The target is a bacterial DUF4186 domain-containing protein.

Target sequence: MRNLDTLFAVLAKSTFRAGFQLNARDLAYLQEKGLAQVLTHAEDFVQKRLAPAVIENEGKQTPMRGHPVFVAQHATACCCRGCLQQWHAIPQGRELTLDEQAYVVVVLERWLQTYVK

Starting nanobody binder, numbered sequentially: EVQLVESGGGVVQPGGSLRLSCAASGFPFEYYYMSWVRQAPGKGPEWVSSINPFGTIILYADSVKGRFTISRDNSKNTLYLQMNSLRPEDTALYYCARDRFYSGFGYPGGYYDHSSQGTLVTVSS

Predicted starting complex, target first:
């Protein structure tokens, strides 16, 4: 797990990661539902799609579009267990701890809140 | 080991103020939603207030809105509740709790997985 200010400074230097932005549809969805509700979706996605020790679609767990959280996951390198290991120092091969799941959601919240007044 | 230790309770007259503190240890405090909960004599627990990791999402129960202020200092791993304009009906055991789920409008989001023992606040003339 990383210090968030340090993480976001490093992410800003990645052309690939910095290139992810909410499109008009995802932004409208975020504005309509509100950040708090969207973050409950993020908790569910992290718990069900990232946390398990064994994941059927390893490397393909997160869709590229269709929800603001999916875009946030790609933008912050929280999209797969390989990315969590590389960018966040969270080991593969075991279930995410509760602290690690909370950390991922906080990373996503920080990225998403830049789109909310 | 997850620990939450509160302080700052006591006896105060109506209209008075108290500041509660909750010191957290054994977990990364900065990643968690935190809540204050109170339990009046003979009643069940009542949610008071919640705050997100960044202090940017804050919710209050209607009964305390405008009188109580929740805050946190992540550098000190400490949660606070400033209670102003206290009333006899605020008399309760106050405790802090760690919440995994974000609170929505109308209710804190779920099960608190850890809570403090509580500090008694008595408001009486």

All structures and effects described here are computed predictions rather than measurements, and real binding may differ.

## Y31F and Y102R

Binder Y31 lies against target M1, A102, Y103 and V106, while binder Y102 touches target L39, E43 and V105 and hydrogen-bonds to E109. What follows from Y31F with Y102R?

The pair is predicted to stabilize the complex, so this candidate becomes the template for further swaps. F31 keeps the same neighbors, and R102 rests on target E43 with a backbone hydrogen bond. Phenylalanine may suit the nonpolar patch and arginine the acidic one, but their effects cannot be separated here.

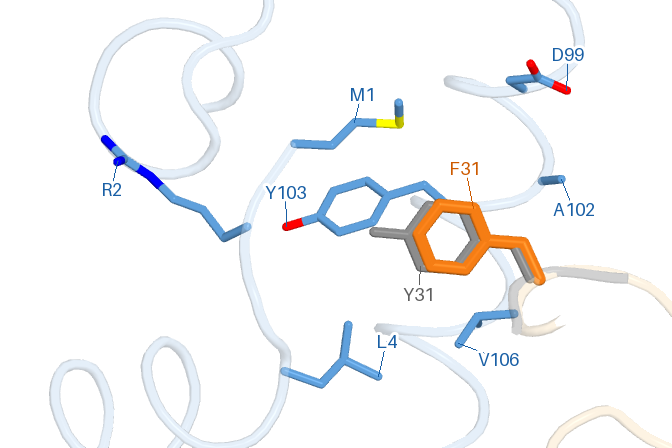
Y31F beside target M1, A102, Y103 and V106, with the old side chain gray, the new one orange and target residues blue. The close-ups each come from a single predicted structure, whose polar contacts are dashed; the text counts only contacts that most of the models share.

## Y32I and S103A

Binder Y32 hydrogen-bonds to target D99 and leans on A102; binder S103 only grazes target T40 and E43. How do Y32I and S103A fare?

They are expected to hurt badly, and the template stays. The candidate cannot be placed reliably on the target, so no contacts explain the loss. Both swaps remove a hydroxyl, but neither can be blamed individually.

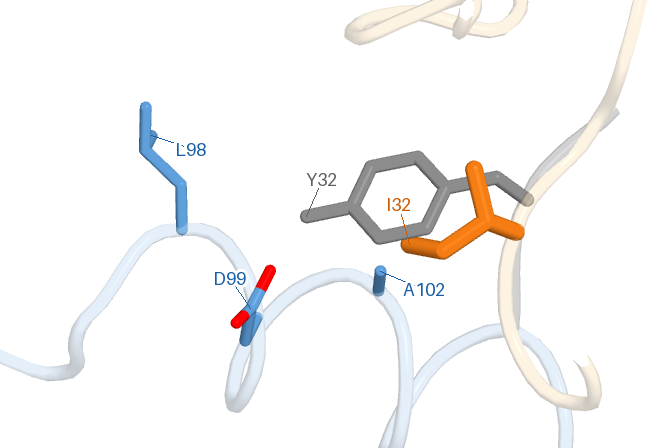
Y32I near target L98, D99 and A102.

## F54L, G55S and F101A

Binder F54 covers target L4, V106, E109 and R110. Binder G55 has no steady partner, and binder F101 touches target Q47. What do F54L, G55S and F101A do together?

This combination is expected to help and is carried forward. L54 keeps target V106, E109 and R110, S55 remains unengaged, and A101 brushes target E43. Binder Y32 gains contact with target L98 and D99, while hydrogen bonds from binder Y33 to target E109 and binder T56 to target Q113 disappear. Shedding two bulky rings may let the loops settle differently against the helices.

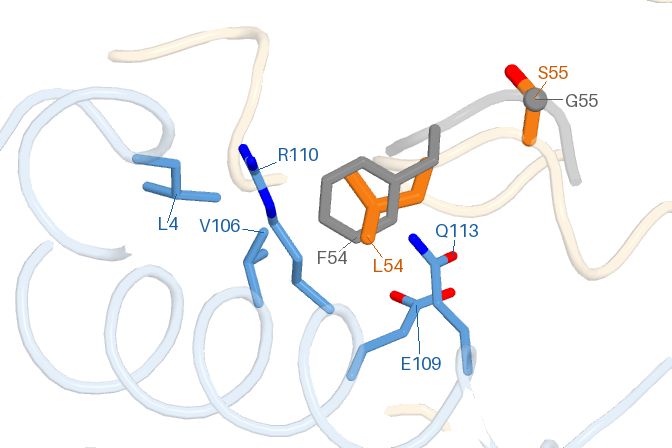
F54L and G55S with target L4, V106, E109 and R110.

## Y33E and L54Q

Binder Y33 skims target L39 and E43, and binder L54 sits on target V106, E109 and R110. What happens with Y33E and L54Q?

The swaps are predicted to destabilize the complex severely and are dropped. No dependable binding arrangement emerges. Plausibly, glutamate is repelled by target E43 and glutamine covers the nonpolar V106 poorly.

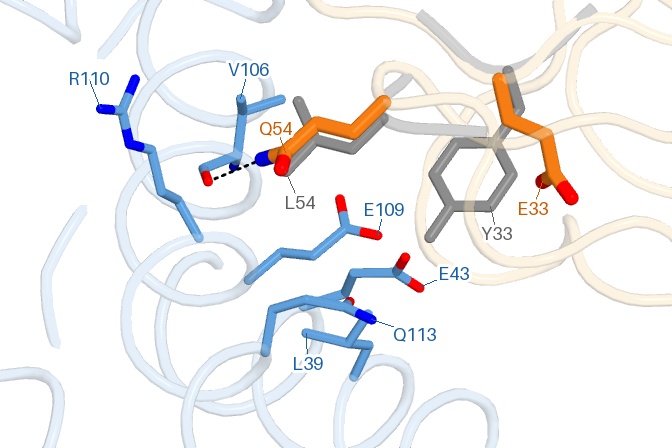
Y33E and L54Q with target L39, E43, V106, E109 and R110.

## F31Y and S103A

Binder F31 nestles among target M1, A102, Y103 and V106, and binder S103 now has a backbone hydrogen bond to target E43. What is the effect of F31Y with S103A?

The pair is expected to hurt, leaving the template unchanged. Y31 touches the same residues, but A103 loses the hydrogen bond and only grazes target T40 and E43. That loss, an extra hydroxyl in a nonpolar patch, or both could be responsible.

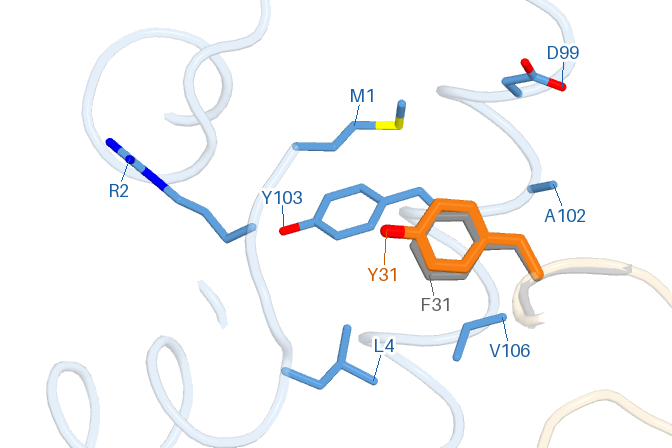
F31Y among target M1, A102, Y103 and V106.

## Y33K

Binder Y33 makes only glancing contact with target L39 and E43. How does Y33K compare?

This single swap is predicted to stabilize the complex greatly and joins the template. K33 forms a salt bridge with target E43, and binder T56 settles against target L35, E109 and Q113. The likely reason is that a positive charge replaces an underused ring beside an acidic surface.

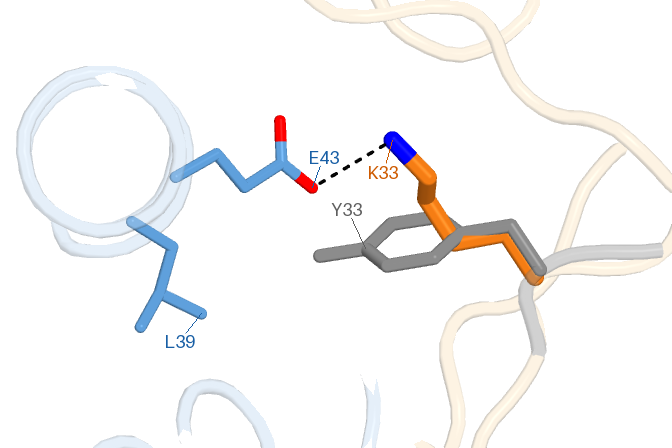
Y33K next to target L39 and E43.

## Y32I and P53H

Binder Y32 rests on target D99 and A102, hydrogen-bonding to the former, and binder P53 touches target V106. What comes of Y32I with P53H?

The candidate is set aside, as these swaps are expected to hurt considerably. I32 hardly reaches target D99, although binder R100 gains a salt bridge there. H53 keeps target V106 and adds a hydrogen bond to E109. These mixed changes do not explain so large a loss; perhaps the loop needs proline's rigidity.

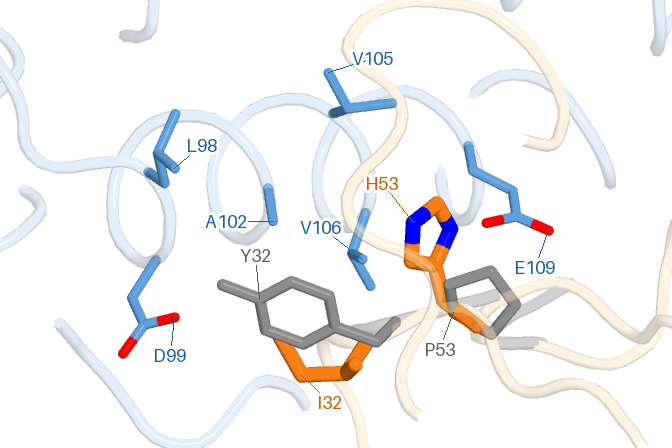
Y32I and P53H with target D99, A102, V106 and E109.

## F31G and Y32F

Binder F31 contacts target M1, A102, Y103 and V106, while binder Y32 hydrogen-bonds to target D99. Where do F31G and Y32F lead?

They are predicted to destabilize the complex strongly, so the template holds. The binder's placement becomes too uncertain to read contacts. Glycine removes a broad hydrophobic surface and loosens the backbone, which probably matters, though position 32 also loses its hydroxyl.

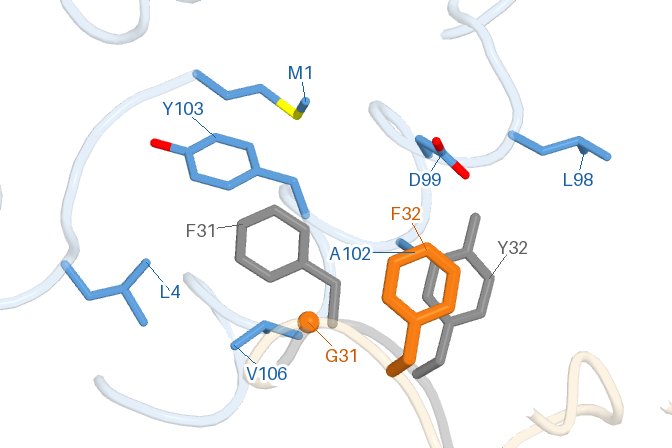
F31G and Y32F with target M1, D99, A102, Y103 and V106.

## I57T

Binder I57 lies against A36 in a target helix. What does I57T change?

The swap is expected to hurt and is not kept. T57 still touches target A36, so no lost partner explains the result. A smaller, more polar side chain probably covers this nonpolar spot less well.

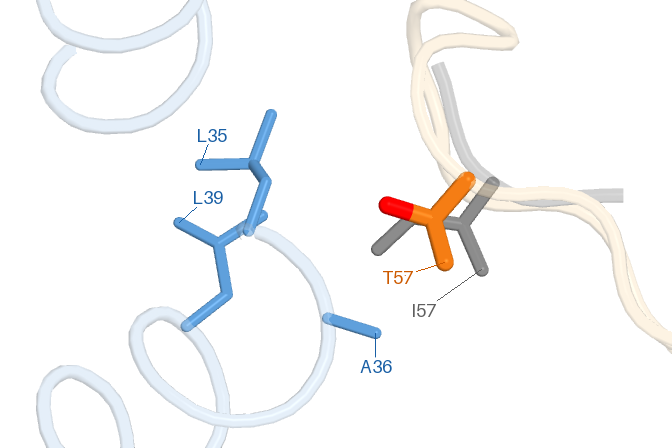
I57T near target L35, A36 and L39.

## Y32I and Y107S

Binder Y32 still hydrogen-bonds to target D99 and touches A102, whereas binder Y107 has no consistent target contact. How does Y32I perform alongside Y107S?

Together they are predicted to stabilize the complex, and both enter the template. I32 rests on target D99, while S107 stays unengaged. Binder R100 gains a salt bridge to target D99, binder P28 reaches target M1, and binder F31 trades target A102 for L4. Binder T56 lets go of target L35 and Q113.

The R100 bridge also appeared with Y32I and P53H, suggesting that a smaller residue 32 makes room for it. The earlier losses with Y32I may therefore reflect its companion swaps, although Y107S could contribute here.

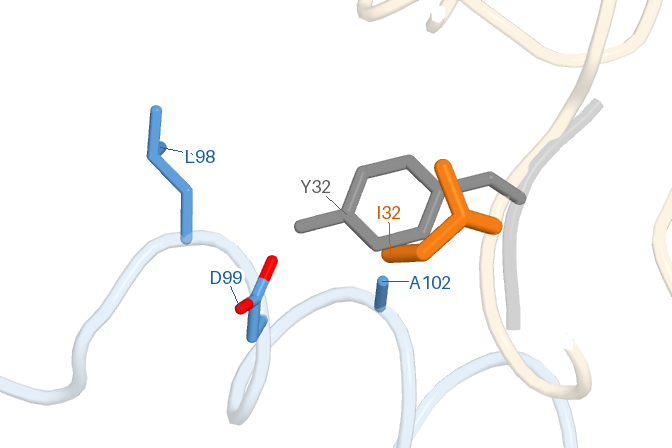
Y32I beside target L98, D99 and A102.

## N52H, P53K and L54H

Binder N52 hydrogen-bonds to target E109, binder P53 meets target V106, and binder L54 spans target V106, E109 and R110. What results from N52H, P53K and L54H?

This trio is expected to hurt a great deal and is discarded. H52 loses the hydrogen bond and skims target E43, K53 retains target V106, and H54 only brushes target E109 and Q113. Binder F31 also slips off target M1. The loop seems to fit better with a compact polar residue followed by nonpolar ones.

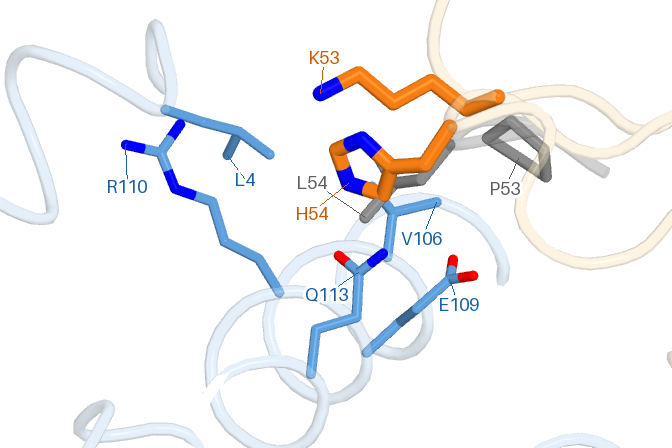
P53K and L54H with target V106, E109, R110 and Q113.

## L54F and R102Y

Binder L54 contacts target V106, E109 and R110. Binder R102 now lies along target T40 and E43, with a salt bridge to D44 and a hydrogen bond to Q47. What if L54F and R102Y restore the starting residues?

Going back is predicted to destabilize the complex sharply, and the template is retained. F54 adds target Q113, but Y102 keeps only target E43. Binder P28 loses target M1, and binder S103 loses a hydrogen bond to target E43. Giving up arginine's polar network is a likely cost, though the bulkier F54 may share the blame.

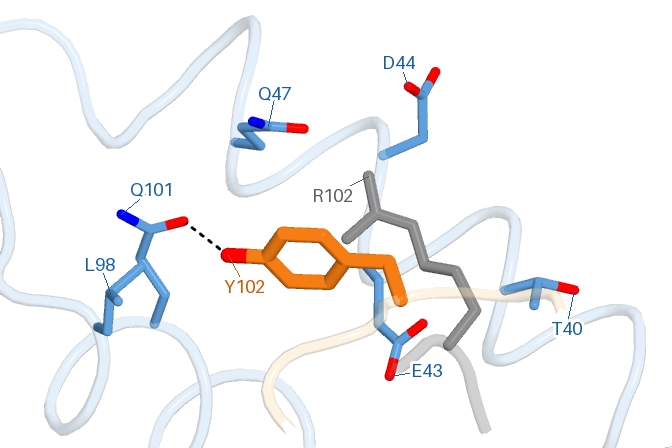
R102Y with target T40, E43, D44 and Q47.

## P28A, F31Y and R100T

Binder P28 touches target M1 and D99, and binder F31 touches target M1, L4, Y103 and V106. Binder R100 leans on target L98 and pairs with the charge of D99. How do P28A, F31Y and R100T turn out?

They are expected to hurt substantially, and none is adopted. Y31 keeps its neighbors and adds a hydrogen bond to the backbone of target R2, but A28 and T100 disengage. Binder I32 leaves target D99, and binder R102 shifts from target T40 and E43 toward Q47. The new bond apparently cannot repay the losses around target D99.

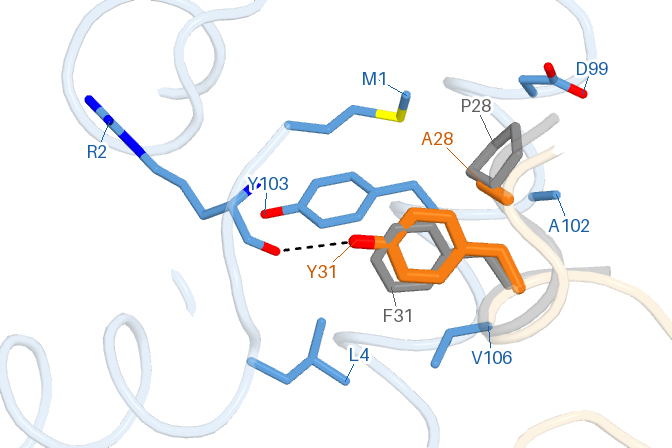
P28A and F31Y with target M1, R2, L4, D99, Y103 and V106.

## F27R and F31M

Binder F27 scarcely meets target D99, while binder F31 sits among target M1, L4, Y103 and V106. What should F27R and F31M do?

The template stays, because the pair is predicted to destabilize the complex markedly. R27 forms a salt bridge with target D99, but M31 keeps only target M1 and Y103. Binder P28 and I32 lose their contacts, although binder T56 and I57 gain some. Methionine may fill the patch less well than a ring, and arginine may displace other residues from target D99.

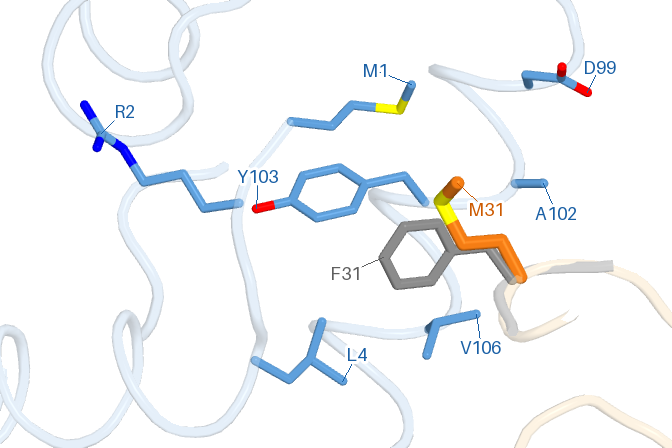
F31M among target M1, L4, Y103 and V106.

## P53Y and S103Y

Binder P53 rests on target V106, and binder S103 holds target E43 through backbone and side-chain hydrogen bonds. What do P53Y and S103Y bring?

These swaps are expected to hurt heavily and are left behind. Y53 touches target L4, V106 and E109 and hydrogen-bonds to the V106 backbone. Binder Y103 lies on target T40 without the E43 bonds. Binder K33 regains its bridge to target E43, which had lapsed in the template, but binder P28 loses target M1 and binder R102 loses target T40. The large rings may gain contacts at their neighbors' expense.

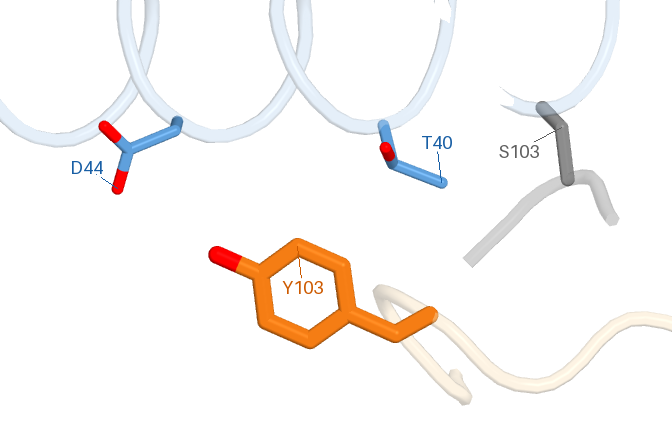
S103Y near target T40 and D44, with the old binder laid onto the new pose.

## F27H and N52Y

Binder F27 grazes target D99, and binder N52 hydrogen-bonds to target E109. How does the complex respond to F27H and N52Y?

The pair is predicted to destabilize it greatly and is rejected. H27 finds no steady partner, while Y52 abandons target E109 for A36 and L39. Despite gains at binder F31, T56 and I57, binder P28 and I32 lose target M1 and D99 respectively, and binder R102 loses its hydrogen bond to target Q47. Tyrosine's bulk may shift the binder across the site.

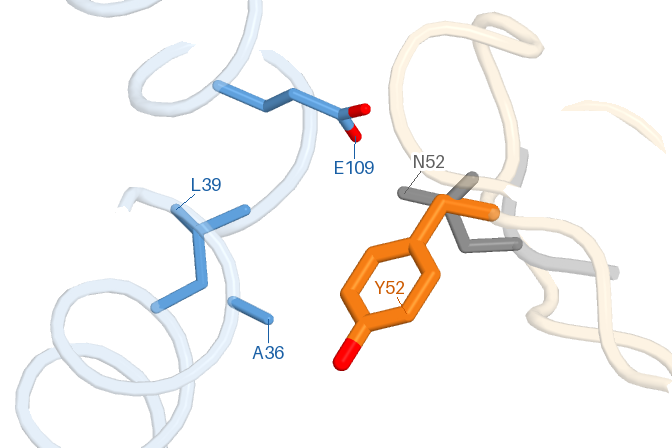
N52Y with target A36, L39 and E109.

## What this target wants

The best candidate is the template reached with Y32I and Y107S. It carries Y31F, Y32I, Y33K, F54L, G55S, F101A, Y102R and Y107S, which together are predicted to stabilize the complex greatly relative to the start.

Final sequence: EVQLVESGGGVVQPGGSLRLSCAASGFPFEFIKMSWVRQAPGKGPEWVSSINPLSTIILYADSVKGRFTISRDNSKNTLYLQMNSLRPEDTALYYCARDRARSGFGSPGGYYDHSSQGTLVTVSS

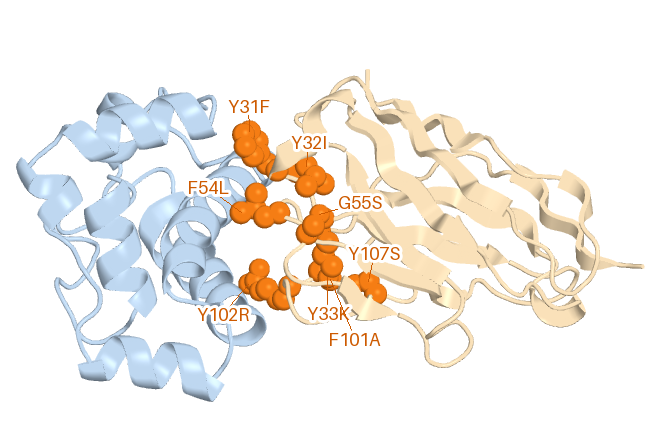
The final complex, with the target pale blue, the binder pale orange and side chains that differ from the start as orange spheres.

The predictions favor nonpolar cover for the target patch around M1, L4, Y103 and V106: phenylalanine at binder position 31, prolines at 28 and 53, and leucine at 54. Against target A36, they prefer isoleucine to threonine at binder position 57.

They also favor positive charge facing the target's acids, with binder K33 near target E43, binder R102 at target D44 and binder R100 at target D99, where binder I32 may leave it room. K33 has the clearest individual support, although its salt bridge does not persist in every model. Small polar residues complete the interface: binder N52 and T56 hydrogen-bond to target E109, and binder S103 to target E43.

Candidates fare worse in the predictions when they put bulky residues at binder positions 52, 53 or 103, an acid at 33 or polar residues at 54, or give up F31 or either interface arginine. These warnings come from combined swaps, so individual blame is uncertain. A new hydrogen bond or salt bridge is not expected to be enough if the surrounding fit is lost.